Student: What surface does this nanobody cover on its target, a bacterial CBS domain-containing protein?

The target is: MRATVAPIERFMSSVLVVIAPEQPLLEAARLMRLHSIRHLPVVQKGKLVGILSQRDVHLLETLDDVDPARVLVEEAMVRDLYTVEPDEPIDHVASQMAERRIGTAVVAHGPKLLGLFTTTDALRALAAYAIAGEVPGGDEAME

The starting binder is: DVQLVESGGGLVQPGGSLRLSCAASESLFRLSIMAWYRQGPGEQRELVAVILSSGRTGYADSVKGRFTISRDNAKNMVYLLMSNLRPEDTAVYYCNRLGGEPWGQGTQVTVSS

In silico complex, binder last:
Amino acid sequence: MRATVAPIERFMSSVLVVIAPEQPLLEAARLMRLHSIRHLPVVQKGKLVGILSQRDVHLLETLDDVDPARVLVEEAMVRDLYTVEPDEPIDHVASQMAERRIGTAVVAHGPKLLGLFTTTDALRALAAYAIAGEVPGGDEAME
Amino acid sequence: DVQLVESGGGLVQPGGSLRLSCAASESLFRLSIMAWYRQGPGEQRELVAVILSSGRTGYADSVKGRFTISRDNAKNMVYLLMSNLRPEDTAVYYCNRLGGEPWGQGTQVTVSS
């Protein structure tokens, strides 16, 4: 009788901007700052081919001889992605992310990117469940 | 299954050389940026060198010209050739994908006269 678990698509972040793998890392960093995002999907010919994280970009930038204008996105992106279907239960996805120490899950149906589920999104989901009452039963009319 | 095994450390005199090796699982290694980090006594772990999937390399200023990172994609191996070692290079050296976790045991490099 536990509370109904929402599908991941309920809490995922929409994808507003993507980048091509042949573009410079500097452009990726600019887009991340402009849109206040920490993960940037990499799309080639309509297909998701990787994800670039702000953390990885920042790590590379600590090395003076790595020029973000000359490094391509495809050289720095992660290709081994944790991908889930939009109807996957959020508790399963969050548990997997915690266990595997993954900062972002990709929400996709086949090759079609639908959204991202980040640790920030997970925190928002936690807050939403707390506001709606974590106590099993779901009877908000009673106290 | 993610596995990282660093090796090749040891005690060496200043000016000496060592070659560190890192064996990684294919899932961790393939098409990833691989990196060497180090952590000295009482210090935070710091990035030392990277090698991108393209073979492009990058180094921290403190080691540039003395250290060379390389990779063997067929064997899923990453190497760090350290030359002209100094006492300040004393640290536990770790390999990983860039930004990756968890960490291996590392390999101790001690530079002492």

Tutor: It covers helices and loops where the target's hydrophobic Leu59, Leu60, Leu63 and Ala76 lie among charged residues such as Arg55, Asp56, Glu75 and Arg79. Numbering is sequential along each chain, not by an antibody scheme. All structures and binding effects here are computed, with nothing measured.

Student: The binder's Ser53, in CDR2, grazes the target's Glu74 and Glu75. Assume Ser53Glu is introduced. Is binding predicted to drop?

Tutor: Yes, sharply. The glutamate finds no steady partner, and the binder's Ser54 stops packing against target Glu75. Neighbouring acids probably repel each other.

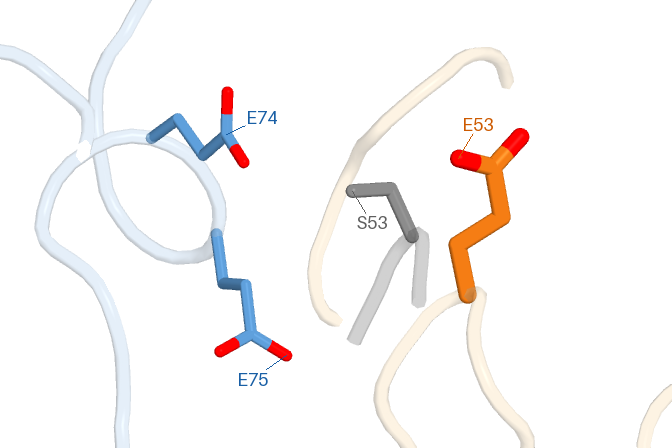
Ser53Glu near target Glu74 and Glu75, with the old side chain gray, the new one orange and target residues blue. Each close-up shows one of several predicted models, with close polar atoms joined by dashes; the text goes by what most predictions agree on, which may be fewer bonds.

Student: Take Ser53Lys, Ser54Lys and Arg56Tyr. In CDR2, Ser54 hydrogen-bonds to target Glu75, while Arg56 salt-bridges it and bonds to the target's Arg70 backbone. Is this mutant predicted to bind more poorly, as my colleague thinks?

Tutor: Yes. The tyrosine bonds to the target backbone at Asp65 and Asp67, but both lysines only brush Glu75. Opposite charge nearby seems a poor substitute for the lost bonds.

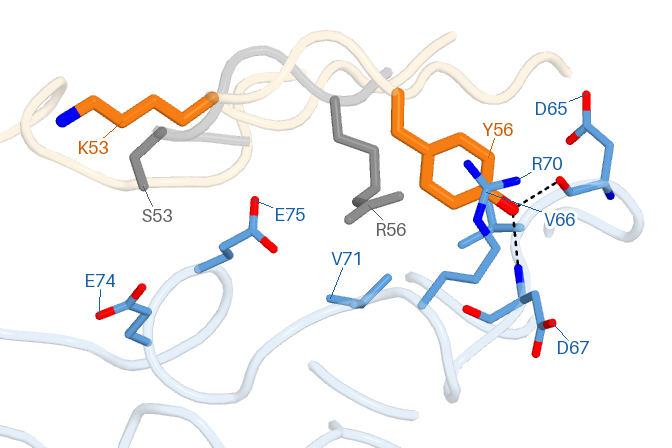
Arg56Tyr and Ser53Lys with target Asp65, Asp67, Arg70 and Glu75.

Student: Leu31 in CDR1 rests on target Arg79, and the backbone of Gly99 in CDR3 bonds to target Arg55. Does Leu31Phe with Gly99Phe give a tighter predicted hold?

Tutor: Seemingly not; the grip loosens. Phe31 keeps the same partner and Phe99 lies against target Arg55, Asp56 and Leu59, but the backbone bond goes, as does binder Val50's contact with target Leu60. The rings may shift the fit.

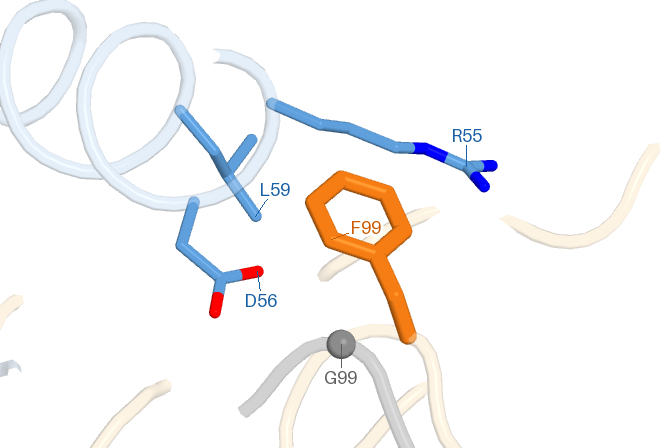
Gly99Phe beside target Arg55, Asp56 and Leu59.

Student: True or false: with Ser53Asp, again at the edge of target Glu74 and Glu75, predicted binding falls below the working design's.

Tutor: True, far below, and no reliable bound arrangement emerges. Both acids fare badly here, which supports charge repulsion.

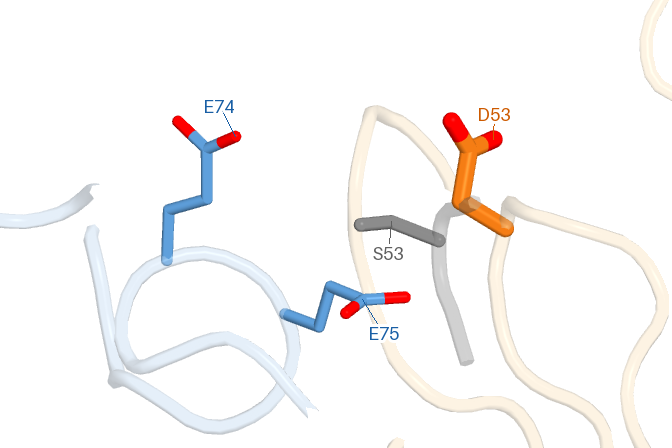
Ser53Asp near target Glu74 and Glu75.

Student: Assume Leu31Val, Ile33Lys and Leu98Val come together. Leu31 meets target Arg79, Ile33 in CDR1 meets Ala76, and Leu98 in CDR3 covers the target's Asp56, Leu59 and Leu60. Is binding predicted to drop?

Tutor: Yes, steeply, and the binder's placement becomes uncertain. Shortening two leucines and putting a charge against alanine could each contribute.

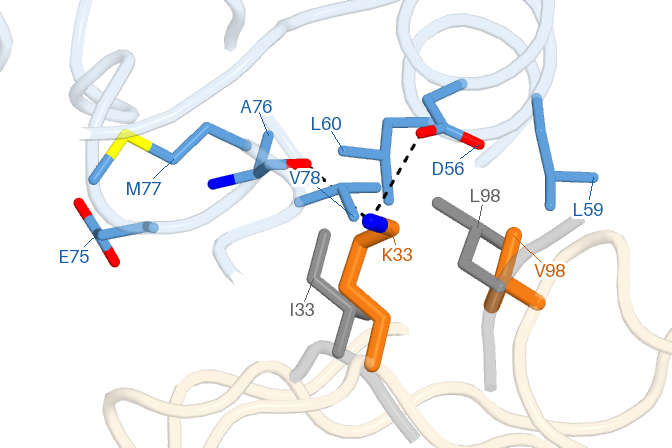
Ile33Lys and Leu98Val with target Asp56, Leu59, Leu60 and Ala76.

Student: My colleague expects weaker binding from Ser53Thr with Gly99Val, replacing the serine near target Glu75 and the glycine bonded to target Arg55. What is your opinion?

Tutor: It is predicted to bind more strongly, and becomes the working design. Thr53 still only skims target Glu74 and Glu75, while Val99 trades the backbone bond for packing against Arg55 and Asp56. A compact side chain may fill spare room, though either mutation could be responsible.

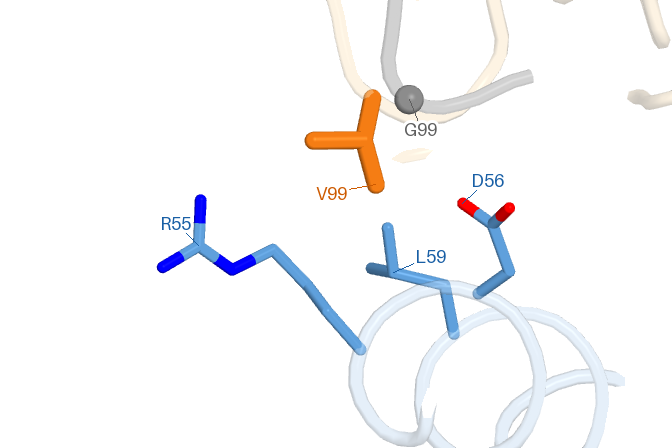
Gly99Val beside target Arg55, Asp56 and Leu59.

Student: Val50 in CDR2 sits on target Leu60 and Leu63. In CDR3, Glu101 grazes the target's Arg101, and Pro102 leans on it. Do Val50Leu, Glu101Asp and Pro102Asp tighten the modelled hold?

Tutor: Seemingly not; it loosens greatly. Leu50 gains no partners, Asp101 makes only glancing contacts, and Asp102 has no steady one. Binder Leu52 also slips off target Glu75. Crowding at 50 or losing the rigid proline might explain it.

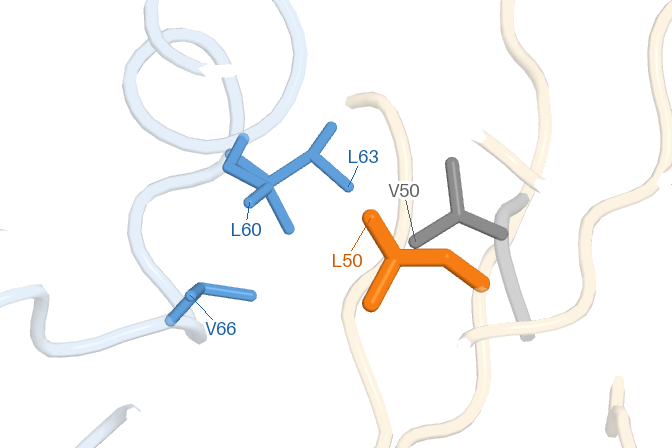
Val50Leu with target Leu60, Leu63 and Val66.

Student: In CDR2, Leu52 packs against target Glu75, and Tyr59's backbone bonds to target Asp65. True or false: Leu52Ile with Tyr59Leu lowers predicted binding.

Tutor: True, by a wide margin, with no convincing docked structure. Isoleucine branches nearer the backbone and may fit badly, but losing the tyrosine could matter too.

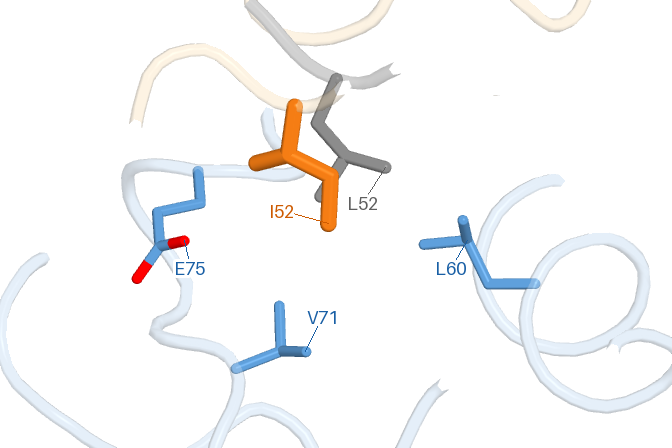
Leu52Ile with target Leu60, Val71 and Glu75.

Student: Assume Leu98Phe alone, where leucine covers target Asp56, Leu59 and Leu60. Is binding predicted to drop?

Tutor: Yes, heavily. The ring touches the same residues, and binder Arg97 gains a salt bridge to target Asp80, yet binder Val99 loses target Arg55. I infer that shape matters here as well as hydrophobicity.

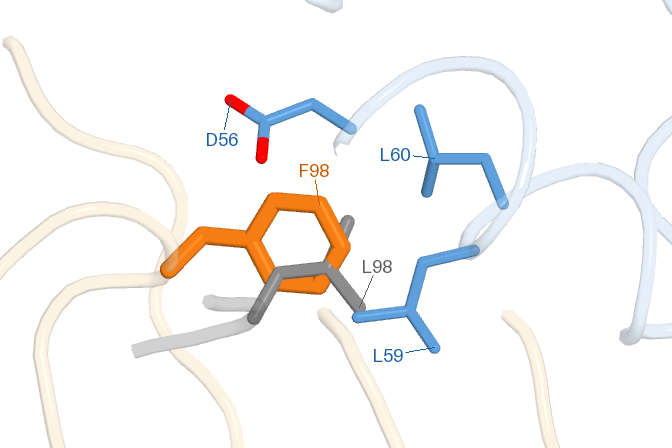
Leu98Phe against target Asp56, Leu59 and Leu60.

Student: Ile33Val shortens the side chain resting on target Ala76. Is my colleague justified in expecting poorer binding?

Tutor: No, predicted binding improves, and this becomes the working design. Val33 keeps that contact, while binder Thr53 now hydrogen-bonds to the target's Glu75 backbone. Removing one carbon may let CDR2 settle closer.

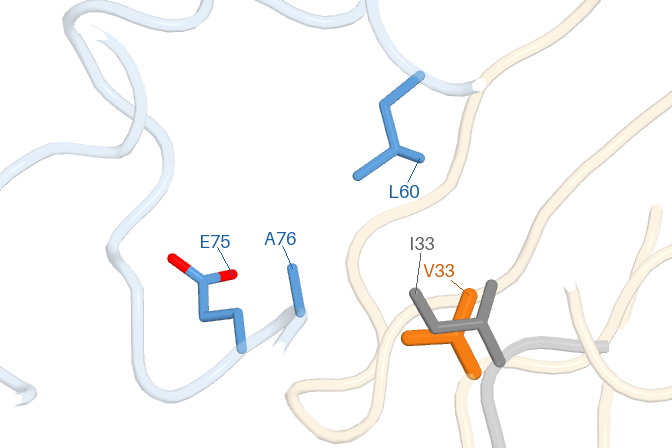
Ile33Val with target Leu60, Glu75 and Ala76.

Student: Val33 touches target Ala76, Thr57 in CDR2 brushes Val66, and Tyr59 bonds to Asp65. Do Val33Tyr, Thr57Val and Tyr59Val give a firmer predicted grip?

Tutor: Seemingly not; it is much looser. Tyr33 adds a hydrogen bond to target Asp56 and reaches Val78, Val57 skims Asp65, and binder Val59 keeps the backbone bond. These contacts don't explain the loss, although bulk at 33 is a suspect.

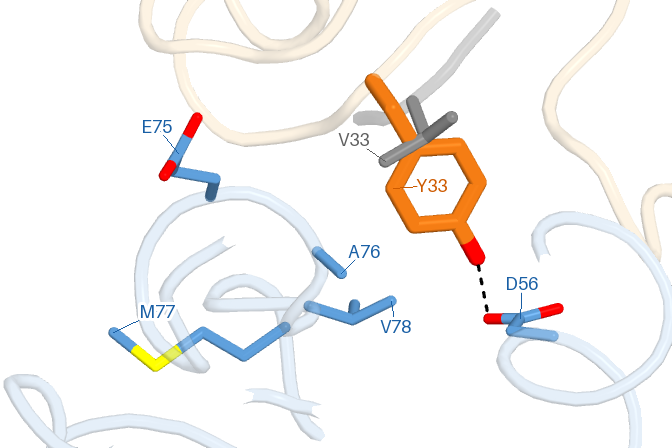
Val33Tyr with target Asp56, Ala76 and Val78.

Student: Val50 lies on target Leu60 and Leu63, and Leu52 on Val71 and Glu75. True or false: Val50Leu with Leu52Tyr is predicted to bind less well.

Tutor: True, far less well, and no trustworthy complex emerges. Enlarging both side chains probably overfills this patch.

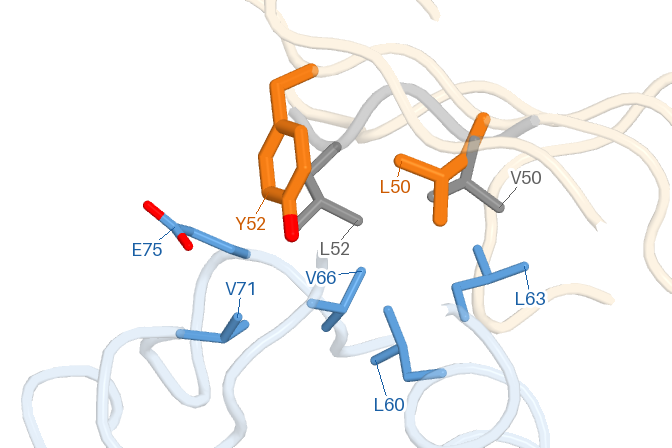
Leu52Tyr and Val50Leu with target Leu60, Leu63, Val71 and Glu75.

Student: Assume Leu98Val with Pro102Asp, changing the residues on the target's Leu59–Leu60 patch and its Arg101. Is binding predicted to drop?

Tutor: Yes, markedly. Val98 no longer reaches target Leu60, Asp102 hardly meets Arg101, and the binder's framework Leu47 loses target Leu59. Valine looks too short, though the proline's loss may share the blame.

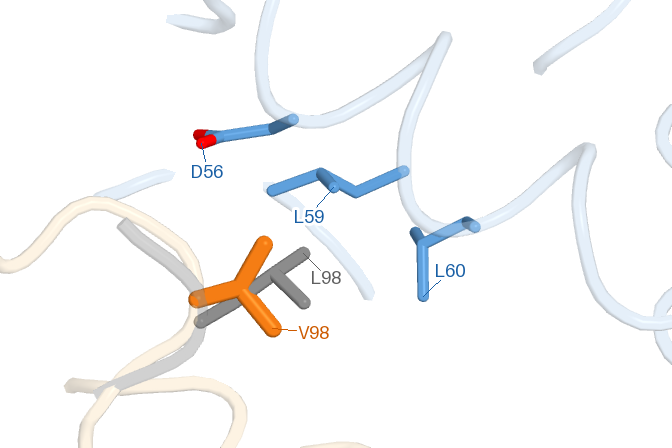
Leu98Val with target Asp56, Leu59 and Leu60.

Student: My colleague thinks Glu101Asp alone, where glutamate just grazes target Arg101, would weaken binding. Do the predictions agree?

Tutor: No, binding is predicted to be comparable, and the working design stays unchanged. Aspartate packs against the arginine without forming a salt bridge, apparently too little to matter.

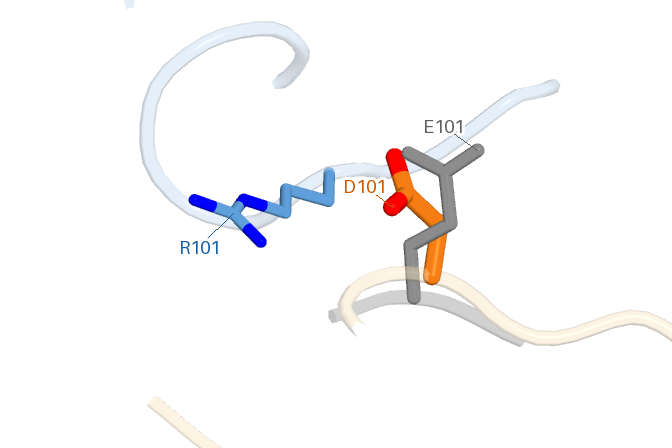
Glu101Asp beside target Arg101.

Student: Consider Leu31Tyr, Gly58Ala and Leu98Lys. Leu31 meets target Arg79, Gly58 in CDR2 skims Leu63, Asp65 and Val66, and Leu98 covers Asp56, Leu59 and Leu60. Does the modelled hold tighten?

Tutor: Seemingly not; it weakens greatly. Tyr31 and Ala58 keep the same partners, but Lys98 abandons both target leucines and scarcely reaches Asp56. Lost hydrophobic packing is the likeliest cause.

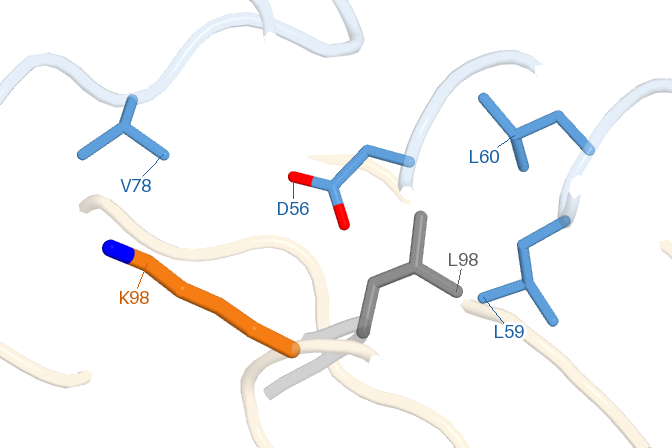
Leu98Lys with target Asp56, Leu59 and Leu60.

Student: In CDR1, Leu28 brushes target Asp80 and Ser32 has no steady partner, while Glu101 grazes target Arg101. True or false: Leu28Ile, Ser32Gly and Glu101Asp together reduce predicted binding.

Tutor: False; it improves, and all three are kept. Ile28 has no steady contact and Gly32 only skims target Met77, but binder Phe29 and Arg30 now pack against target Arg79, with Arg30 adding a backbone hydrogen bond. Asp101 forms a salt bridge with target Arg101. Since Glu101Asp alone changes little, the CDR1 mutations probably matter, perhaps because glycine lets the loop reshape.

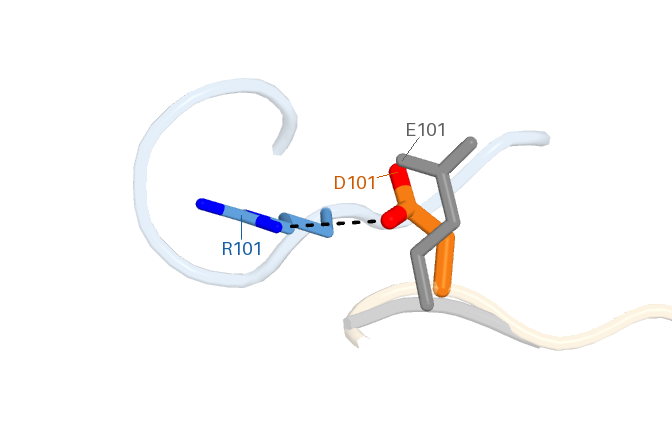
Glu101Asp with target Arg101.

Student: Which design is best overall?

Tutor: That one, carrying Leu28Ile, Ser32Gly, Ile33Val, Ser53Thr, Gly99Val and Glu101Asp. It is predicted to bind far better than the starting design, with a confidently modelled interface.

Its sequence is: DVQLVESGGGLVQPGGSLRLSCAASESIFRLGVMAWYRQGPGEQRELVAVILTSGRTGYADSVKGRFTISRDNAKNMVYLLMSNLRPEDTAVYYCNRLVGDPWGQGTQVTVSS

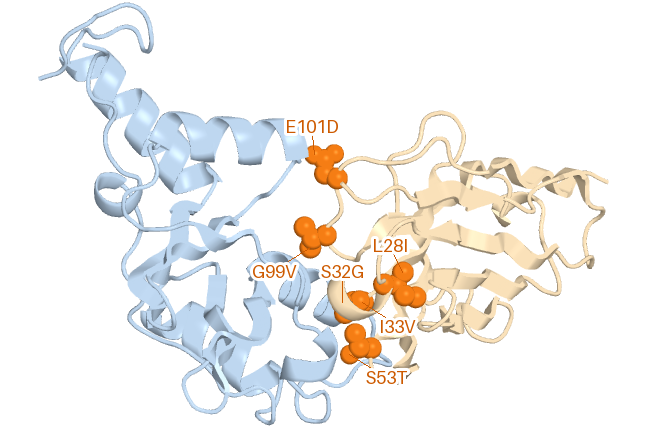
The final complex, with the target pale blue, the binder pale orange and side chains that differ from the start as orange spheres.

Student: So what does this target want from a binder?

Tutor: The predictions favor closely fitted aliphatic side chains: binder Leu98 over target Leu59 and Leu60, Val50 on Leu60 and Leu63, Leu52 on Val71, Val33 on Ala76, and Val99 against Arg55 and Asp56. Around target Glu75, they favor neutral Thr53, hydrogen-bonding Ser54 and salt-bridging Arg56. At the edges, binder Arg30 pairs with target Asp80 and bonds along the backbone, while binder Asp101 and Pro102 meet target Arg101.

They argue most clearly against acids at binder position 53 and phenylalanine at 98. With less certainty, since the mutations come in groups, they disfavor valine or lysine at 98, extra bulk at 33, 50 or 52, and replacing Tyr59 or Pro102.